Biochemist: The target is the flagellar export chaperone FliS from Sphingomonadaceae: MTFPCRNHRTTRRRNFVKASQATKTGPHGRVAGLLEELSETLGLIIESARRGEDLHIFQYKASARDILVGLDRELNFELAGDLSQTLRVMYNEAAKRIQLDGNEAYVERIESAREMILEIEKAWTEIVSFN

The starting minibinder is: MKSLKELMEENRERQLDIFFSNAKSVEDLAEAVEEAMEEFAEKVVERIEEDGDVDEEEIESAINLISGFKKLLNIYKEIKARQ

All structures and binding effects here are computed predictions, not experimental findings.

The first trial is p.Met8Tyr. In the binder's first helix, Met8 rests against target Phe130. Is predicted binding better afterward, or not?

Structural biologist: It's far worse, and no reliable binding arrangement emerges. Perhaps a rigid aromatic ring cannot fit where flexible methionine does. The starting design remains the incumbent, the best so far and the basis for the next trial.

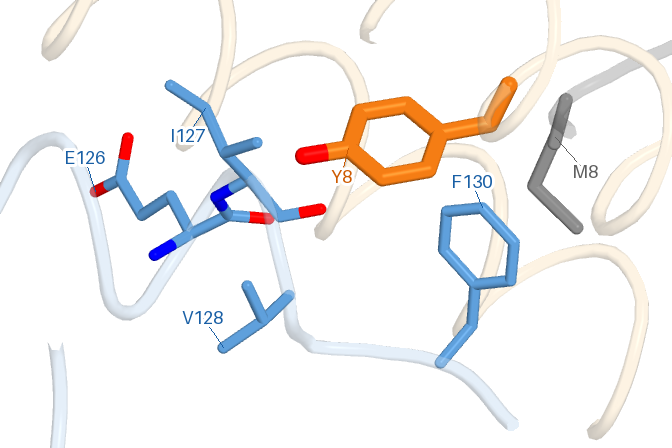
Here p.Met8Tyr is overlaid on the earlier pose, with the old side chain gray, the new one orange, and target residues including Ile127 and Phe130 blue. Only one of the repeated predictions is pictured each time, with dashes for its possible hydrogen bonds; a bond that most other predictions lack is treated as absent in the text.

Biochemist: Binder Phe20, also in helix 1, nestles among target Leu79, Ala80, Leu83, Ser84 and Trp124. How does p.Phe20Gly fare against the incumbent?

Structural biologist: It is predicted to fare much worse, with no dependable placement. Glycine probably leaves that largely hydrophobic patch uncovered and may also loosen the helix.

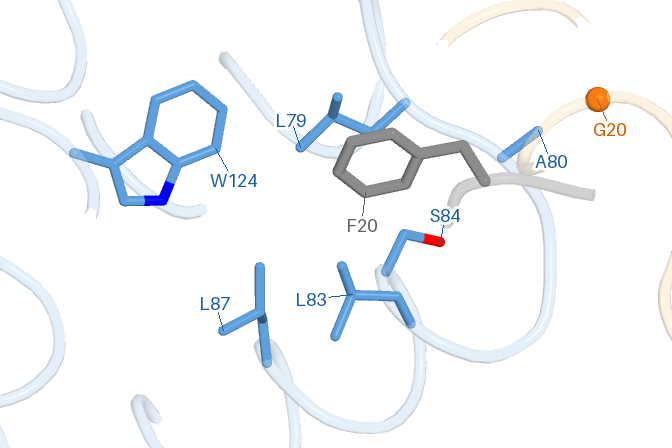
The p.Phe20Gly change is overlaid near target Leu79, Leu83 and Trp124.

Biochemist: In binder helix 3, Leu65 touches target Ile127 and Phe130. Would p.Leu65Ile make a stronger or weaker binder?

Structural biologist: Much weaker, by prediction, and the complex becomes uncertain. Isoleucine is similarly greasy but branches nearer the backbone, so shape seems to matter here.

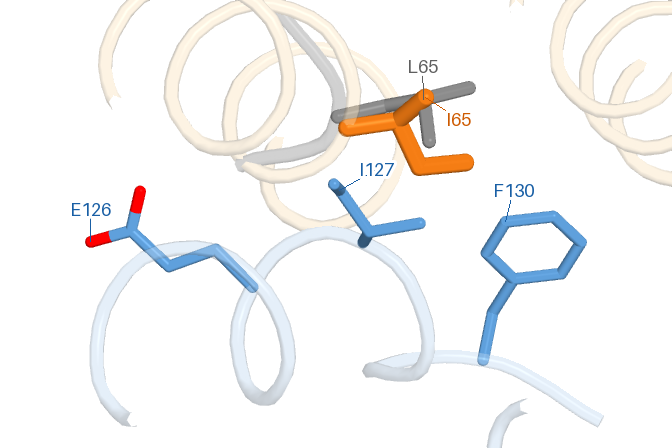
An overlay shows p.Leu65Ile beside target Glu126, Ile127 and Phe130.

Biochemist: Binder Lys80, late in helix 3, forms a salt bridge with target Asp82. Should p.Lys80His be considered a downgrade?

Structural biologist: Yes, a predicted downgrade. Histidine only grazes target Thr86, although binder Lys5 gains contact with target Asn131. Shorter and mostly uncharged, histidine loses the salt bridge, which likely explains the decline.

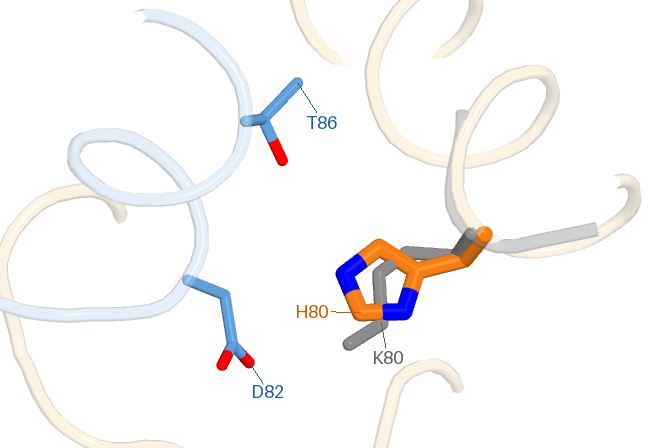
The p.Lys80His change appears with target Asp82 and Thr86.

Biochemist: Next is p.Arg12Trp/p.Ile75Met/p.Glu78Leu. Binder Arg12 hydrogen-bonds to the backbone of target Ile127 and lies against that residue and Phe130. Binder Ile75 touches target Glu119 and Ile120, while binder Glu78 sits near the like-charged Glu119. Could these changes tighten the hold?

Structural biologist: No, the modelled hold is far looser, without a trustworthy pose. Losing arginine's hydrogen bond might outweigh any relief of charge repulsion, but the individual effects cannot be separated.

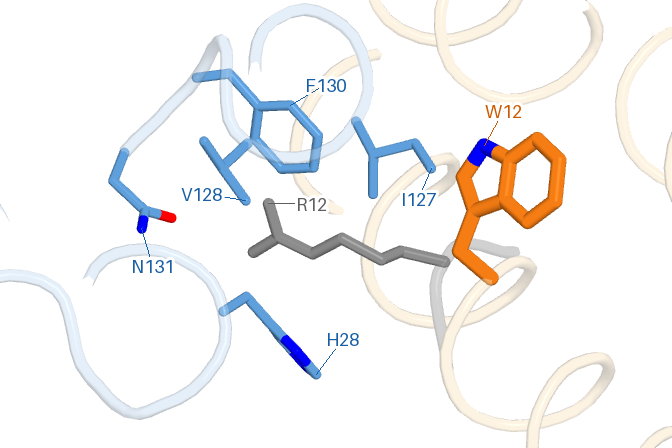
The p.Arg12Trp change is superimposed near target His28, Ile127 and Phe130.

Biochemist: Binder Glu13 has no steady partner, whereas Arg12 and Phe20 on the same helix meet the target around Ile127 and Leu83, respectively. Good or bad for binding: p.Arg12Lys/p.Glu13Ile/p.Phe20Leu?

Structural biologist: Very bad, as computed, with no clear placement. Lysine keeps the charge and leucine the hydrophobicity, but they may miss contacts made by the larger originals. No single change can take the blame.

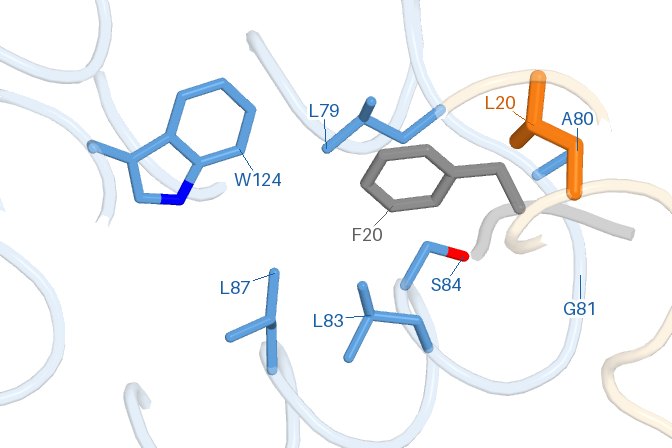
An overlay places p.Phe20Leu among target Leu79, Leu83 and Trp124.

Biochemist: Binder Lys5 brushes target Phe130 and Asn131, binder Ser67 hydrogen-bonds to target Glu126, and binder Phe69 leans on target Ile127. Is binding better after p.Lys5Glu/p.Ser67Thr/p.Phe69Arg, or not?

Structural biologist: It's predicted to be far worse, and the new contacts are uncertain. Putting a charge beside hydrophobic Ile127 could be costly, though either other change may contribute.

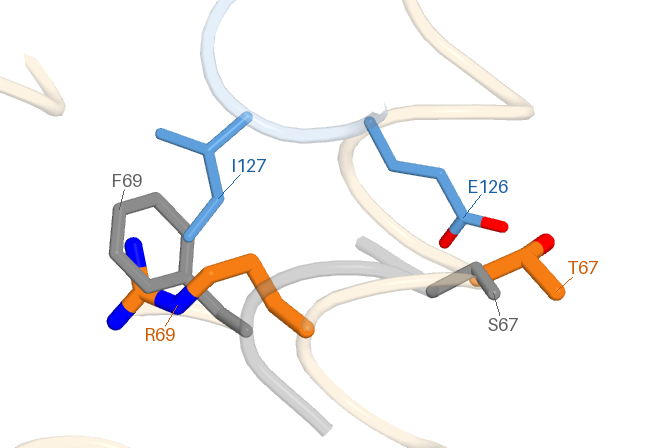
The p.Ser67Thr/p.Phe69Arg changes are overlaid beside target Glu126 and Ile127.

Biochemist: Phe19, in binder helix 1, lies against target Leu83. How does p.Phe19Thr compare with the incumbent?

Structural biologist: It fares far worse in the prediction, which gives no convincing pose. Small, polar threonine probably cannot cover that leucine as the ring does.

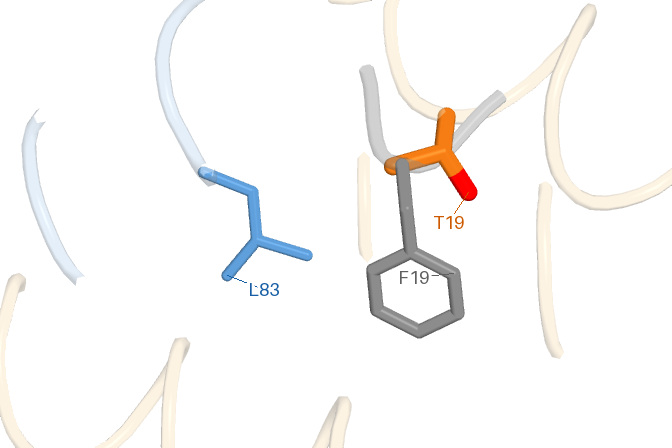
An overlay shows p.Phe19Thr next to target Leu83.

Biochemist: A turn away, binder Leu16 contacts target His28 and Trp124. Would you call p.Leu16Ala stronger or weaker?

Structural biologist: I'd expect much weaker binding. The variant cannot be placed reliably, plausibly because alanine's methyl group leaves a gap against those rings.

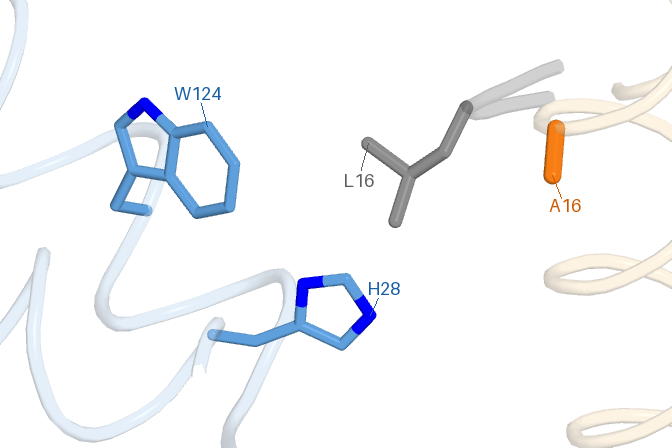
The p.Leu16Ala change is superimposed beside target His28 and Trp124.

Biochemist: Returning to binder Phe19 and its contact with target Leu83, is p.Phe19Trp a downgrade?

Structural biologist: Yes, a large predicted downgrade. Tryptophan still touches Leu83, but binder Tyr76 trades its contact with that leucine for target Thr86. The bigger ring may disturb nearby packing, though these contacts hardly explain so large a loss.

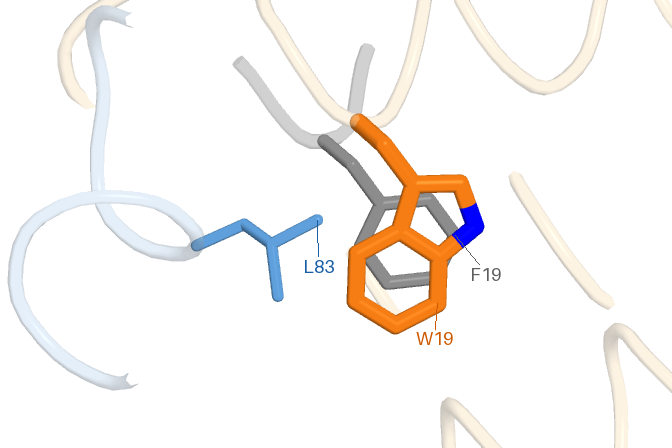
The p.Phe19Trp change appears with target Leu83.

Biochemist: Now p.Lys5Leu/p.Leu16Phe/p.Lys71Arg. Binder Lys5 skims target Phe130 and Asn131, and binder Leu16 meets target His28 and Trp124. Binder Lys71 lies along target Lys122, Ala123 and Glu126, forming a salt bridge with the last. Could this give a tighter hold?

Structural biologist: Yes, a tighter predicted hold, so this becomes the incumbent. Binder Leu5 contacts target Asn15, Phe16, Ala19 and Phe130, while binder Phe16 keeps the old partners and adds target Ile127. Binder Arg71 bridges to both target Glu119 and Glu126, despite the nearby positive Lys122.

Target Arg12 gains a salt bridge with binder Asp51 and a backbone hydrogen bond with binder Asp53, but sits near like-charged binder Arg47. Binder Glu9 and Leu65 lose packing against target Phe130, as does binder Asn64 against target Glu126. Broader hydrophobic coverage and extra charge pairing probably outweigh those costs, though no change earns the credit alone.

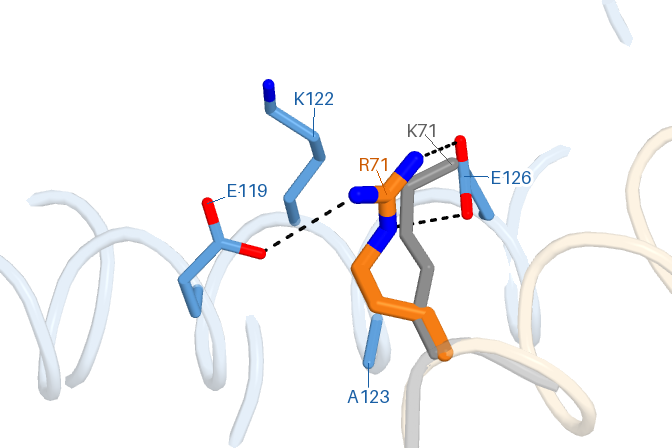
The p.Lys71Arg change appears with target Glu119, Lys122, Ala123 and Glu126, the old binder overlaid on the new pose.

Biochemist: In this incumbent, Glu58 of helix 3 rests against target Arg12 and Phe16. Good or bad for binding: p.Glu58Asp?

Structural biologist: Very bad, by prediction. Aspartate makes no steady contact and the binder shifts, its Leu5 losing target Phe16 and its Phe20 losing target Ser84 and Trp124. The charge is unchanged, so glutamate's reach seems important.

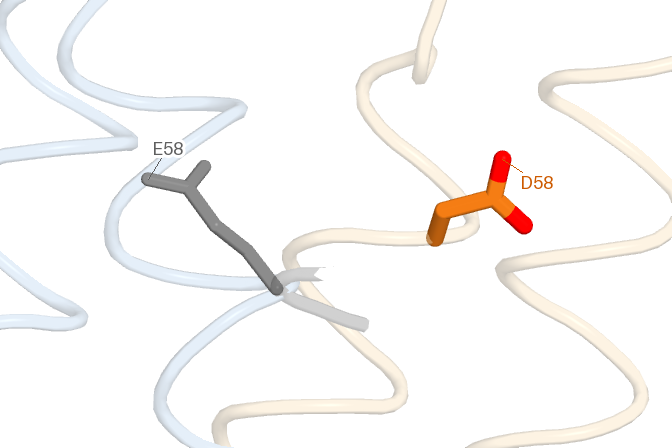
The p.Glu58Asp change is shown with the old binder overlaid on the new pose and no target residue close enough to draw.

Biochemist: Consider p.Phe20Met/p.Glu58Thr/p.Ile75Ala. The original residues touch, respectively, the target's Leu83 patch, its Arg12 and Phe16, and its Glu119 and Ile120. Is binding better, or not?

Structural biologist: Computed binding is far worse, with no credible arrangement. Each replacement is smaller, so packing may suffer at several sites, in unknown proportions.

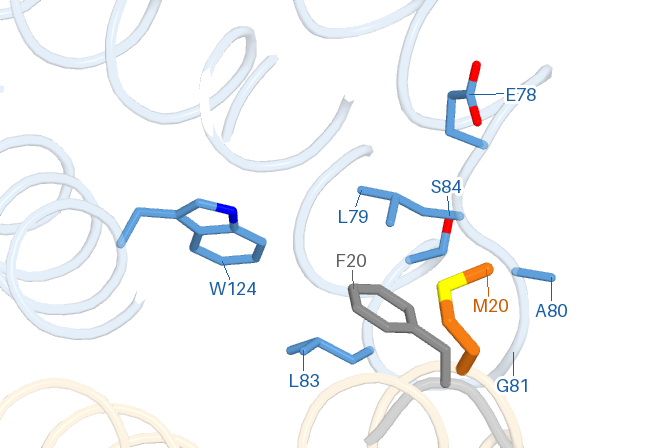
An overlay shows p.Phe20Met near target Leu79, Leu83 and Trp124.

Biochemist: How does p.Glu58Met fare, replacing only the binder glutamate beside target Arg12 and Phe16?

Structural biologist: It is predicted to fare much worse, and its placement is unresolved. Methionine offers length without charge, and aspartate charge without length, suggesting this position needs both.

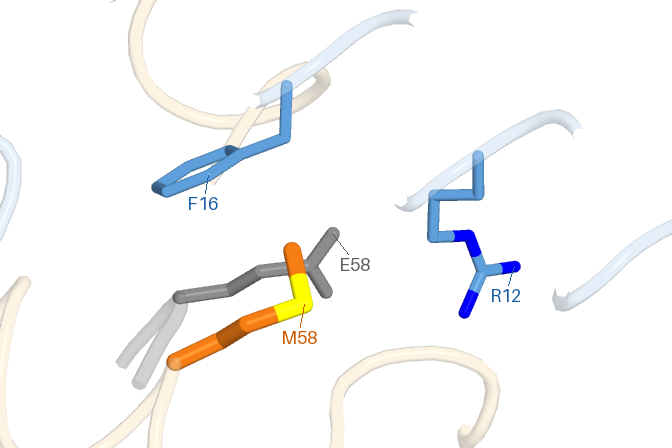
The p.Glu58Met change is overlaid beside target Arg12 and Phe16.

Biochemist: Binder Glu9 lightly touches target Ala19, Thr23 and Phe130, binder Glu58 meets target Arg12 and Phe16, and binder Lys80 pairs with target Asp82. Is p.Glu9Gly/p.Glu58Asp/p.Lys80Ala stronger or weaker?

Structural biologist: Far weaker, as modelled, with no reliable pose. Since p.Glu58Asp is very damaging alone, it could suffice. Removing a salt bridge and putting glycine in a helix may add to the harm.

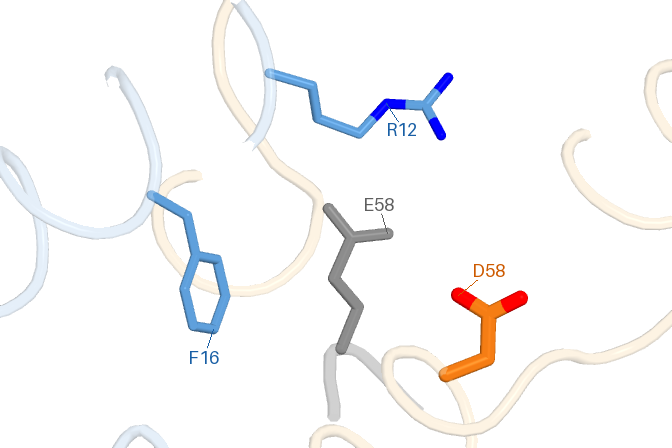
An overlay places p.Glu58Asp near target Arg12 and Phe16.

Biochemist: Glu57, in binder helix 3, forms a salt bridge with target Arg13. Could p.Glu57Asp tighten the hold?

Structural biologist: Yes, the predicted hold is tighter, making this the incumbent. Asp57 instead pairs with target Lys18 and lies against it and target Phe16. Binder Asn64 regains target Glu126, binder Leu65 regains target Phe130, and binder Arg47 is no longer close to target Arg12. However, binder Leu5 loses target Ala19, and binder Phe20 loses target Trp124. The shorter acid may let the target's loop settle more comfortably against helix 3.

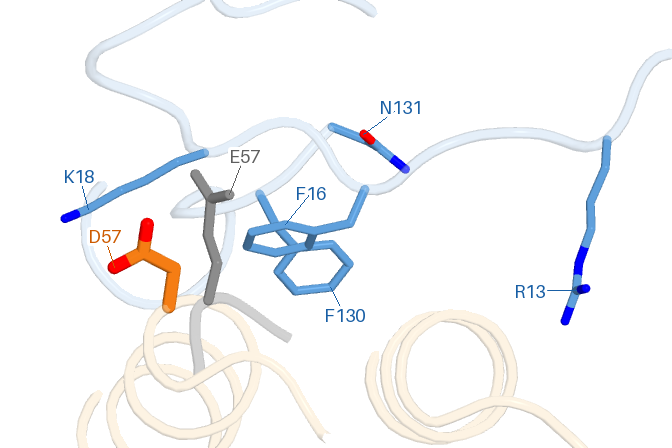
The p.Glu57Asp change appears with target Arg13, Phe16 and Lys18.

Biochemist: Which design is best overall?

Structural biologist: The one carrying p.Lys5Leu/p.Leu16Phe/p.Glu57Asp/p.Lys71Arg. It is predicted to bind far better than the start, with a confidently modelled interface: MKSLLELMEENRERQFDIFFSNAKSVEDLAEAVEEAMEEFAEKVVERIEEDGDVDEDEIESAINLISGFKRLLNIYKEIKARQ

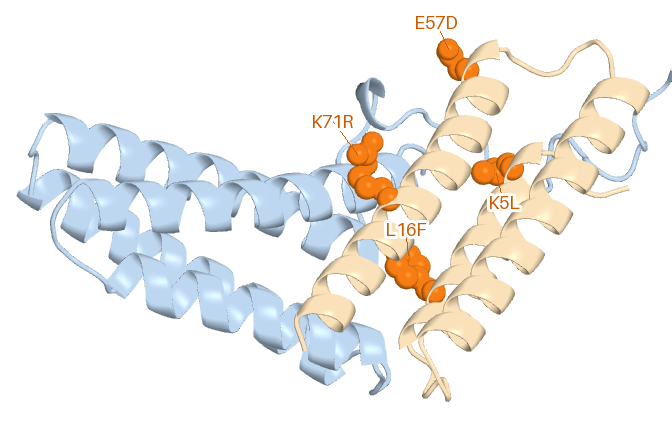
The final complex shows the target in pale blue and the binder in pale orange, with side chains that differ from the start as orange spheres.

Biochemist: What does this target want from a binder?

Structural biologist: The predictions favor closely fitted hydrophobic side chains on helices 1 and 3. Binder Leu5 and Met8 cover target Phe16 and Phe130. Binder Phe16, Leu65 and Phe69 gather around target Ile127, whose backbone hydrogen-bonds to binder Arg12. Binder Phe19, Phe20 and Leu72 cover target Leu83.

Around these, they favor complementary charges with suitable reach: binder Arg71 for target Glu119 and Glu126, binder Lys80 for target Asp82, and binder Asp57 for target Lys18, with the longer glutamate kept at binder position 58.

They argue against shrinking binder positions 16, 19 or 20, putting tyrosine at 8 or tryptophan at 19, moving the branch at 65, or removing the charge at 58 or 80. Even conservative changes depend on their setting: glutamate to aspartate improves predicted binding at 57 and sharply weakens it next door.